Antibody Fv variants against a Bacteroidales DUF2693 domain-containing protein

Target sequence: MKKQVTVTKENREFLEKAFKVSSVMIWKALTFESDTDLARRIRKLAVERGGIEMCFCPVLETMHDSDGYMRQYLPNGVMLEFNKNDGNGSVFFKGKEVRHYDQVMVSEIKFIQGWAMTLK

Starting Fv: VH: EVQLVESGGGLVQPGRSLRLSCTASGFTLSKYQMSWVRQAPGKGLEWVAEITRSKYNAHTEYAESVKGRFTISRDDSKSIVYLQMNSLRTEDTALYYCTRATISRVRDDGRVGFSMDVWGKGTTVTVSS VL: DIQMTQSPSSVSASVGDRVTITCRASQSIYLYLNWYQQKPGKAPKLLIYAADNLASGVPSRFSGSGSGTDFTLTISSLQPEDFASYFCQQYYDLSWTFGGGTKVEME

Predicted structure:
């Protein structure tokens, strides 16, 4: 199971400038590939700016169903449902839709997944 | 024009029931999550209940202060959201707002918010003996 | 429910002042926090979402900051139209909660 701090592209670039380090160093810090004092400071600032620590399940099941939906099953019992035809997304928990997203952009999927993983 | 209009408020004795209605216009109600938020006189805001879209076996959620007593529902064919309030208490006295919730975006950096973007004017419920 | 503790409950300020309002969550809510403005006799209006993103049409003198449990709304130079009540609201949990509010009044 891999951990990472998920940030926007804008905040990743900010971290590069703030710490005066390469994008590779930022990537190593955010993916927990480095655990130096610098890496810990990078992760701390990333979280302070809205970064979300995530644990990726090695088995994130993604289903491309014949009805035109893409479905992802998260380890906490959440199902994400993205309609390939209209780009809309829904978050299901305990058999009920708990949130809906119109016209989901690819850059938004990580944040939707991050929030969905917080459901208990 | 997108609009929410609440009705059904009034003066009621403790222990009694009241049903609020929220009539939506200018948008397709079935596409949106809806909520009730209340504000006691001179006090702050308190979220009361929410109901998601009914297309997918709608989820309802309630504040602890009203759980078991209040029921949110929707009739999308009439463009109305309801709040059934049972076993009313004096602390339920408030102005009750109907709200529409939706995603919030300004930047395209992947962050997406969720907020109440449309509010009604409210309907007053007074629970007093 | 996640409790949102907002301070101060009121502040007296003059036009041009810098005003800072804080909001503290009883547990981490990451960045899932909104700020609303409510003028007397009016319904609330979204001001900031995702802790630090200005809603459409909100002046740049408003800014939000924070993550986790501690959040701040700042008005860099108070204007006459900014005398109002301000509320934080978490949307991390399915059961939403507001802070108690901060009334910004003319000194």
């Amino acid at each position: 199971m891999k951990k990472q701090v998920t940030v926007t592209k804008e905040n990743r670039e900010f971290l590069e400038k703030a710490f005066k380090v390469s994008s590779v160093m930022i990537w190593k810090a955010l993916t927990f590939e480095s655990d130096t004092d610098l890496a810990r400071r990078i992760r701390k600032l990333a979280v302070e700016r809205g970064g979300i620590e995530m644990c990726f399940c090695p088995v994130l099941e993604t289903m491309h169903d014949s009805d035109g939906y893409m479905r992802q099953y998260l380890p906490n019992g959440v199902m994400l449902e993205f309609n390939k035809n209209d780009g809309n997304g829904s978050v299901f928990f305990k058999g009920k839709e708990v949130r809906h997203y119109d016209q989901v952009m690819v850059s938004e999927i990580k944040f939707i997944q991050g929030w969905a993983m917080t459901l208990k | 024009e997108v609009q929410l209009v609440e009705s059904g408020g009034g003066l009621v004795q403790p222990g009694r029931s009241l049903r609020l209605s929220c009539t939506a216009s200018g948008f397709t109600l079935s596409k949106y999550q809806m909520s009730w938020v209340r504000q006691a006189p001179g006090k702050g805001l308190e979220w009361v209940a929410e109901i998601t879209r009914s297309k997918y076996n709608a989820h309802t959620e309630y504040a602890e202060s009203v759980k078991g007593r209040f029921t949110i529902s929707r009739d999308d064919s009439k463009s109305i959201v309801y709040l059934q309030m049972n076993s009313l208490r004096t602390e339920d006295t408030a102005l009750y707002y109907c709200t529409r919730a939706t995603i919030s975006r300004v930047r395209d950096d992947g962050r997406v918010g969720f907020s109440m973007d449309v509010w009604g004017k409210g309907t007053t419920v007074t629970v007093s003996s | 429910d996640i409790q949102m503790t907002q301070s101060p409950s009121s502040v007296s300020a003059s036009v041009g002042d810098r005003v800072t309002i804080t909001c503290r969550a009883s547990q981490s809510i990451y960045l899932y926090l909104n700020w609303y403005q409510q003028k007397p006799g009016k319904a609330p209006k979204l001001l900031i979402y995702a802790a630090d993103n200005l809603a459409s049409g909100v002046p740049s003198r408003f800014s939000g900051s924070g993550s986790g449990t501690d959040f701040t709304l700042t008005i860099s130079s108070l204007q006459p139209e900014d005398f109002a009540s301000y509320f934080c609201q978490q949307y991390y949990d399915l059961s939403w909660t507001f802070g108690g509010g901060t009334k910004v009044e003319m000194e």

The site centred on a target strand running from Lys96 to Tyr101 and a helix bearing Glu108, Phe111, Trp115 and Thr118. Heavy-chain CDR-H2 lay along the strand, CDR-H3 spanned strand and helix, and the light-chain loops met Trp115 and Ile52. Residues were numbered sequentially along each chain, not by an antibody scheme.

All structures and effects came from comparing computed models of the interface, and none was measured. Each mutant was ranked against the parent, meaning the best design up to that point.

1. Heavy-chain N57D replaced a CDR-H2 asparagine that grazed target Gly95, Lys96 and Glu97. The substitution appeared to impair predicted binding severely. The mutant could not be placed reliably on the target, but repulsion between the new carboxylate and target Glu97 was a plausible cause.

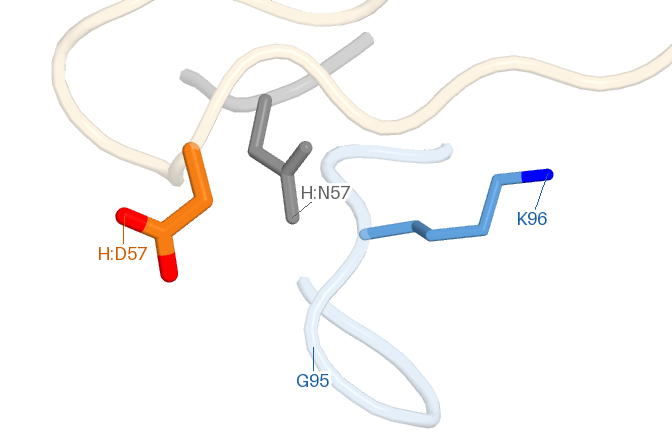
Heavy-chain N57D beside target Gly95 and Lys96, with the old side chain in gray, the new one in orange and target residues in blue. The close-ups each come from a single predicted structure, whose polar contacts are dashed; some don't hold up in repeat predictions, and the text doesn't count them.

2. Heavy-chain T52Y was paired with light-chain Y32V. Thr52 had hydrogen-bonded to the target Glu97 backbone and rested against Val98, while Tyr32 had engaged target Trp115 through packing and a bond to its backbone. The predicted binding outlook was strongly negative. No dependable complex emerged. Crowding by the new tyrosine, loss of the light-chain ring, or both could have been responsible.

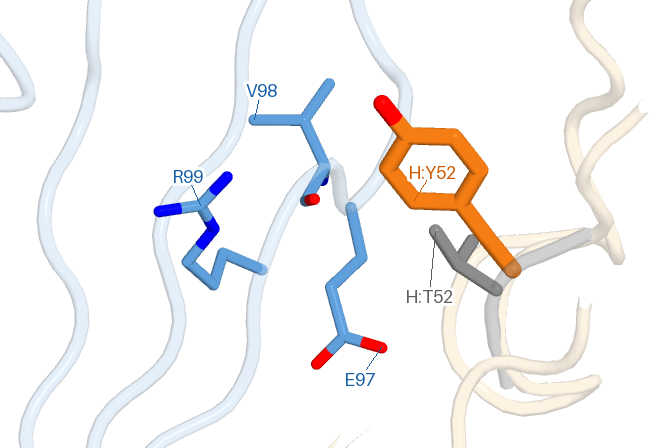
Heavy-chain T52Y, laid onto the parent's pose, with target Glu97, Val98 and Arg99.

3. Light-chain Y92L altered a CDR-L3 residue that touched target Thr118 and used its backbone to hydrogen-bond to Trp115. When it was introduced, the prediction showed tighter binding, and the mutant became the parent. Leu92 kept both interactions, suggesting that the ring was dispensable. Heavy-chain Asp108 reached target Met105 while other CDR-H3 packing was lost, so the contacts did not clearly explain the gain.

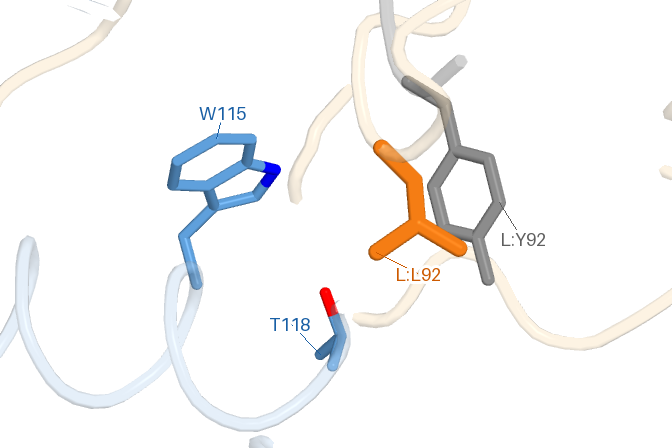
Light-chain Y92L with target Trp115 and Thr118.

4. Heavy-chain T52I removed the hydroxyl from the threonine bonded to the target Glu97 backbone. Once it was made, the modelled interaction was undermined. Ile52 lay against target Glu97 and Val98 without the hydrogen bond. Together with the T52Y mutant, this suggested a need for a small polar side chain beside the strand.

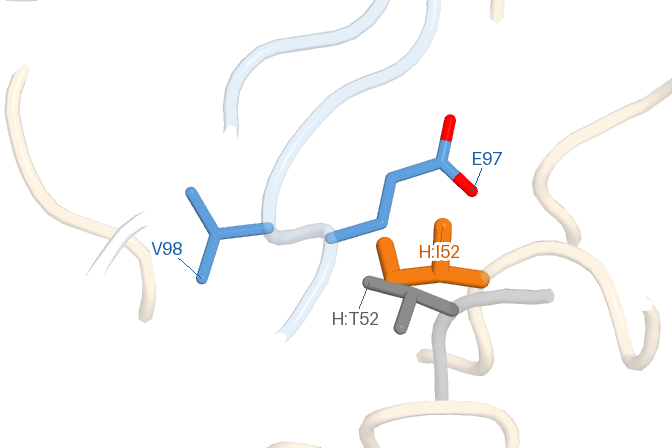
Heavy-chain T52I with target Glu97 and Val98.

5. Heavy-chain Y56R was combined with light-chain L31Y. Tyr56 had contacted target Phe92 and Glu97, and Leu31 target Ile52 and Phe111. The predicted grip tightened, and both substitutions were carried forward. Arg56 stayed against target Phe92 and formed a salt bridge with Glu81, while Tyr31 kept the leucine's partners. Heavy-chain Asn57 also gained a hydrogen bond to the target Gly95 backbone. The new charge pair may have helped, although neither substitution was tested alone.

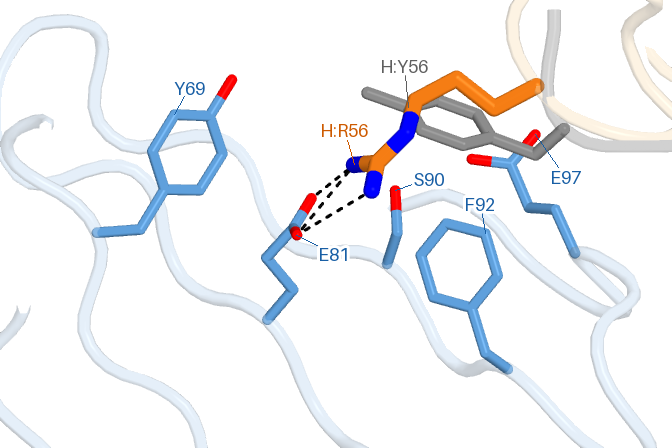
Heavy-chain Y56R with target Glu81, Phe92 and Glu97.

6. Heavy-chain G110I added a side chain where CDR-H3 skimmed target Ser107, Glu108 and Phe111. It appeared to impair computed binding. Ile110 pressed against target Ser107 and Phe111, and light-chain Tyr31 exchanged target Phe111 for Met54. Bulk beside the helix may have disturbed the fit of the neighbouring loops.

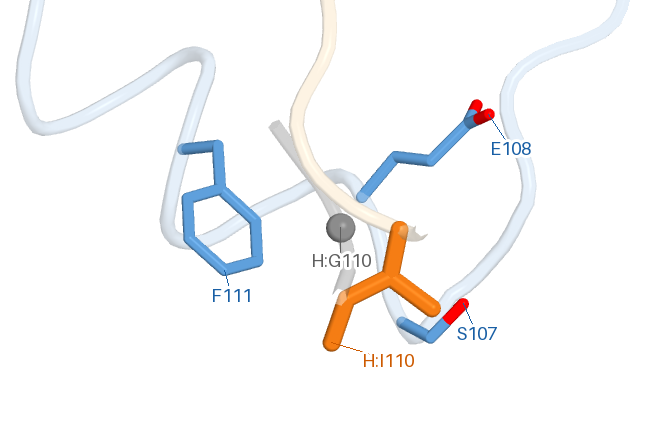
Heavy-chain G110I with target Ser107, Glu108 and Phe111.

7. Heavy-chain V112I enlarged a CDR-H3 valine seated against target Tyr101 and Glu108. The predicted binding outlook was neutral, and the parent was retained. The isoleucine kept those partners and also reached target Ile112, so the extra carbon seemed to fit without adding much.

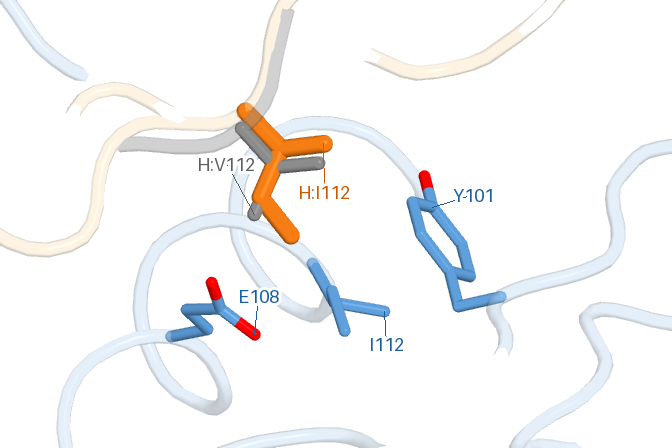
Heavy-chain V112I with target Tyr101, Glu108 and Ile112.

8. Light-chain Y91D replaced a CDR-L3 tyrosine that, in the parent, only brushed target Arg99 and Trp115. Introducing it gave tighter predicted binding and a new parent. Asp91 itself made little contact, but target Arg99 gained a hydrogen bond with heavy-chain Gln33 and a salt bridge with heavy-chain Glu50. Heavy-chain Phe114 also regained target Tyr101. The benefit was probably indirect, with a smaller, acidic residue letting the target arginine settle among polar partners.

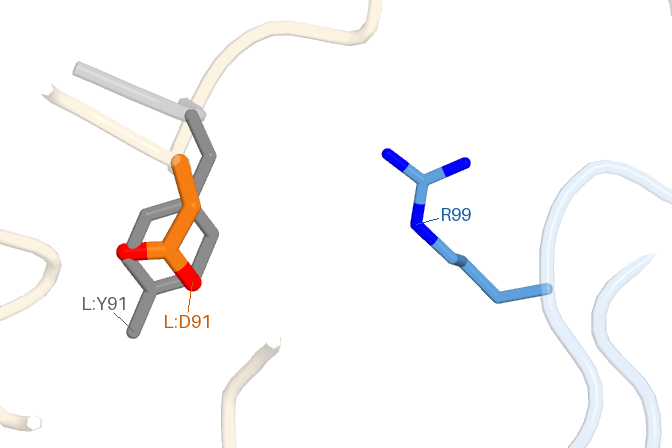
Light-chain Y91D with target Arg99.

9. Light-chain Y30V shortened a CDR-L1 residue that lay across target Lys3, Glu53, Met54 and Cys55. The modelled grip neither tightened nor loosened appreciably, and the parent stood. Val30 merely grazed target Ile52, and light-chain Ser28 lost its hydrogen bond to target Glu53. This patch therefore seemed to contribute little despite its extent.

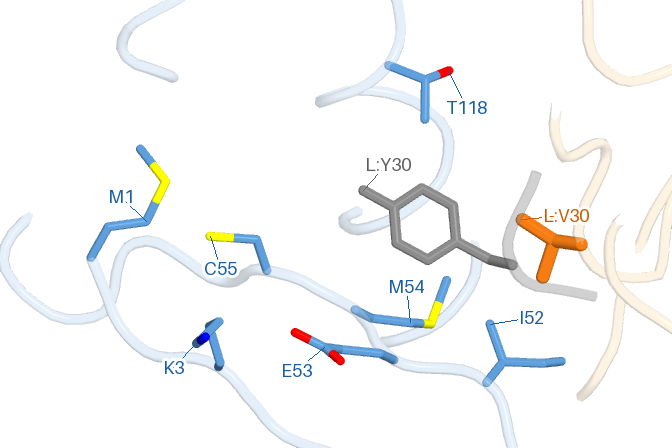
Light-chain Y30V with target Lys3 and Ile52 through Cys55.

10. Heavy-chain R53L was paired with light-chain Y30H. Arg53 had packed against and hydrogen-bonded to target His100, and Tyr30 had covered the patch around target Met54. The pair appeared to have little effect on predicted binding and was not kept. Leu53 still touched target His100, His30 retained only target Cys55, and heavy-chain Arg105 gained a salt bridge with target Asp102. Either the lost contacts were minor or the new bridge offset them.

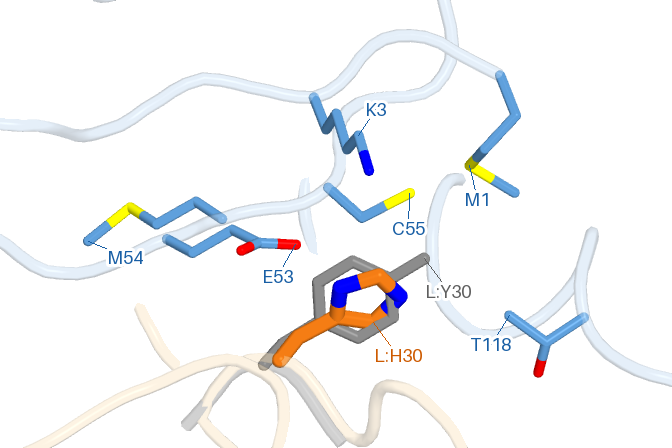
Light-chain Y30H with target Lys3, Glu53, Met54 and Cys55.

11. Heavy-chain G110R and F114V changed the glycine beside the target helix and a phenylalanine resting on target Arg99 and Tyr101. The computed binding outlook was negative. Arg110 formed a salt bridge with target Glu108, but Val114 did not reach target Tyr101, and target Arg99 lost its bonds to heavy-chain Gln33 and Glu50. These losses may have outweighed the new bridge, although the two substitutions' effects could not be separated.

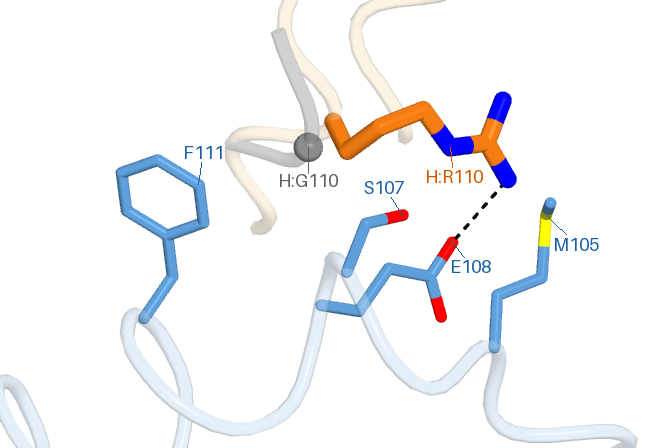
Heavy-chain G110R with target Met105, Ser107, Glu108 and Phe111.

12. Light-chain Y31F and L94K were made together. Tyr31 had contacted target Ile52 and Phe111, and Leu94 had nestled among target Val98, Trp115 and Leu119. With both introduced, much looser binding was predicted. Phe31 kept the tyrosine's partners, whereas Lys94 lost target Trp115, and the heavy-chain bonds to target Arg99 disappeared. A charge placed in a hydrophobic patch was the likelier cause, though L94K was not tested alone.

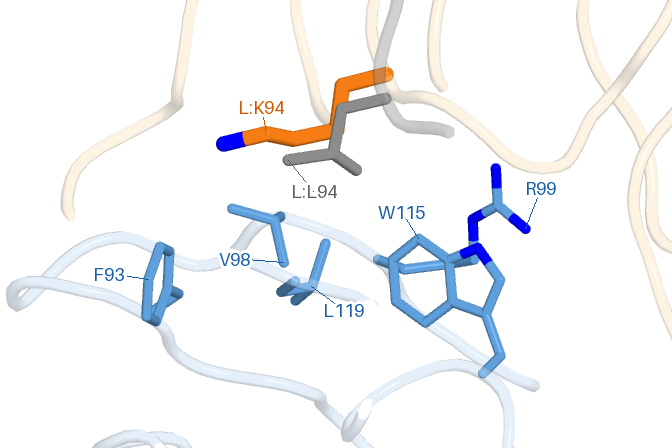
Light-chain L94K with target Val98, Trp115 and Leu119.

13. Heavy-chain R56I replaced the arginine paired with target Glu81. Once it was made, the predicted interaction was severely undermined. No trustworthy binding geometry was obtained. Because tyrosine had also supported a complex here, the branched, nonpolar isoleucine may have fitted poorly in addition to forfeiting the salt bridge.

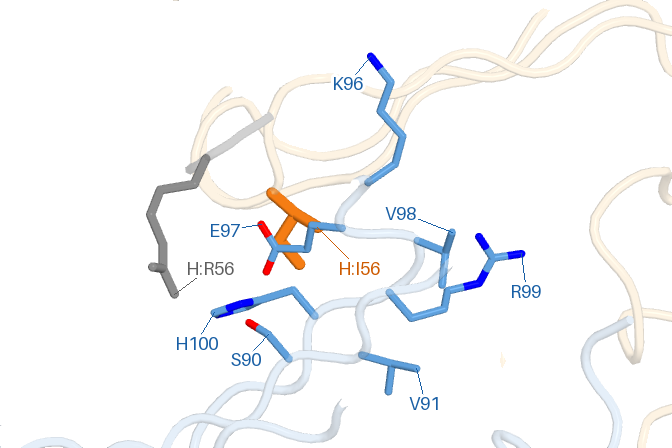
Heavy-chain R56I, laid onto the parent's pose, with target Ser90, Val91 and Lys96 through His100.

14. Light-chain L92M exchanged the leucine that touched target Thr118 and hydrogen-bonded to Trp115. The expected grip held about steady, and leucine was retained. Met92 made the same contacts, consistent with a backbone-mediated bond that tyrosine, leucine and methionine could all supply.

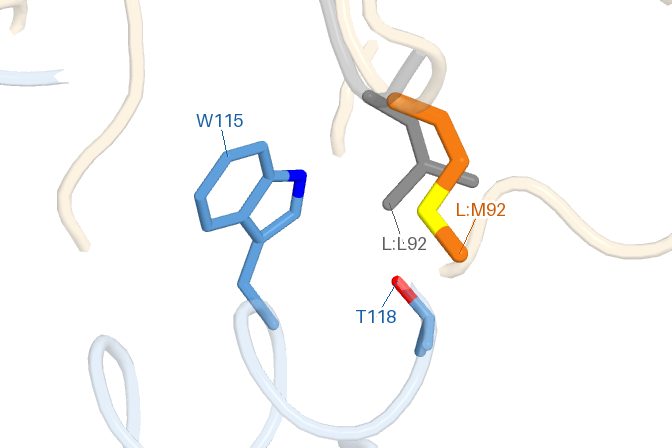
Light-chain L92M with target Trp115 and Thr118.

15. Heavy-chain D109E lengthened a CDR-H3 aspartate in marginal contact with target Ser107 and Phe111. It appeared to leave predicted binding essentially unchanged and was not adopted. Glu109 only skimmed target Ser107, as might be expected of a conservative change at the rim of the interface.

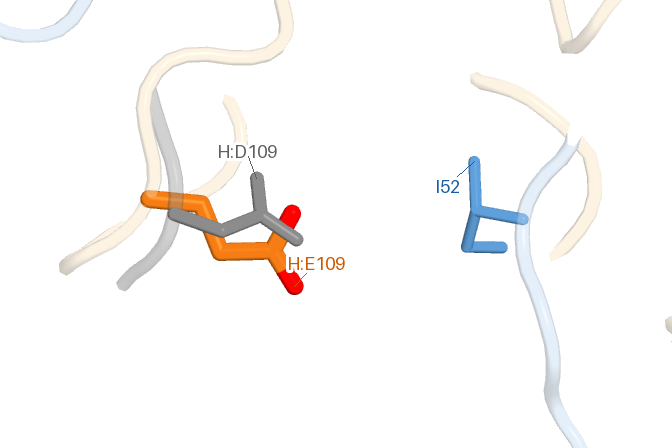
Heavy-chain D109E with target Ile52.

Mutant 8 was the best design of the series, with predicted binding far better than that of the starting Fv. It carried heavy-chain Y56R and light-chain L31Y, Y91D and Y92L.

Final Fv: VH: EVQLVESGGGLVQPGRSLRLSCTASGFTLSKYQMSWVRQAPGKGLEWVAEITRSKRNAHTEYAESVKGRFTISRDDSKSIVYLQMNSLRTEDTALYYCTRATISRVRDDGRVGFSMDVWGKGTTVTVSS VL: DIQMTQSPSSVSASVGDRVTITCRASQSIYYYLNWYQQKPGKAPKLLIYAADNLASGVPSRFSGSGSGTDFTLTISSLQPEDFASYFCQQDLDLSWTFGGGTKVEME

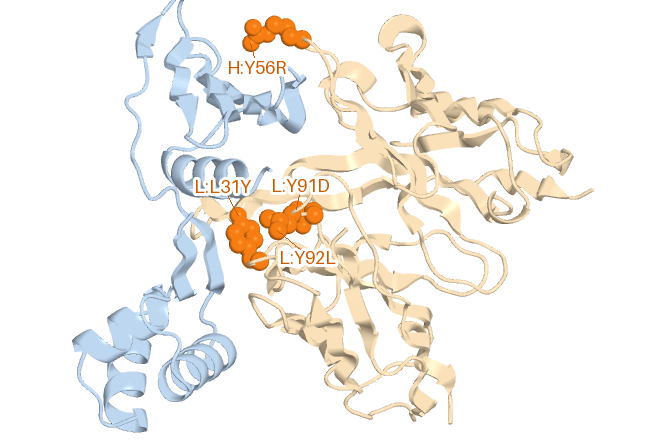
The final complex, with the target in pale blue, the Fv in pale orange and side chains that differ from the start as orange spheres.

Along the target strand, the predictions favored polar heavy-chain residues: a small hydroxyl at position 52 for the Glu97 backbone, a neutral amide at 57, and an arginine at 56 within reach of target Glu81. Target Arg99 was best accommodated by heavy-chain Gln33, Glu50 and Phe114, with a small acidic residue at light-chain position 91. At the helix, they favored nonaromatic hydrophobic residues at light-chain positions 92 and 94, and the best design kept light-chain Tyr31 and Tyr32 against target Phe111 and Trp115. Heavy-chain Arg105 paired with target Glu108 but was never varied.

Light-chain position 30 and heavy-chain positions 53, 109 and 112 tolerated the substitutions tried. The predictions disfavored an acid at heavy-chain position 57, isoleucine at 56, and added bulk at 52 or 110. On the weaker evidence of double mutants, they also disfavored lysine at light-chain position 94 and removal of the rings of light-chain Tyr32 and heavy-chain Phe114.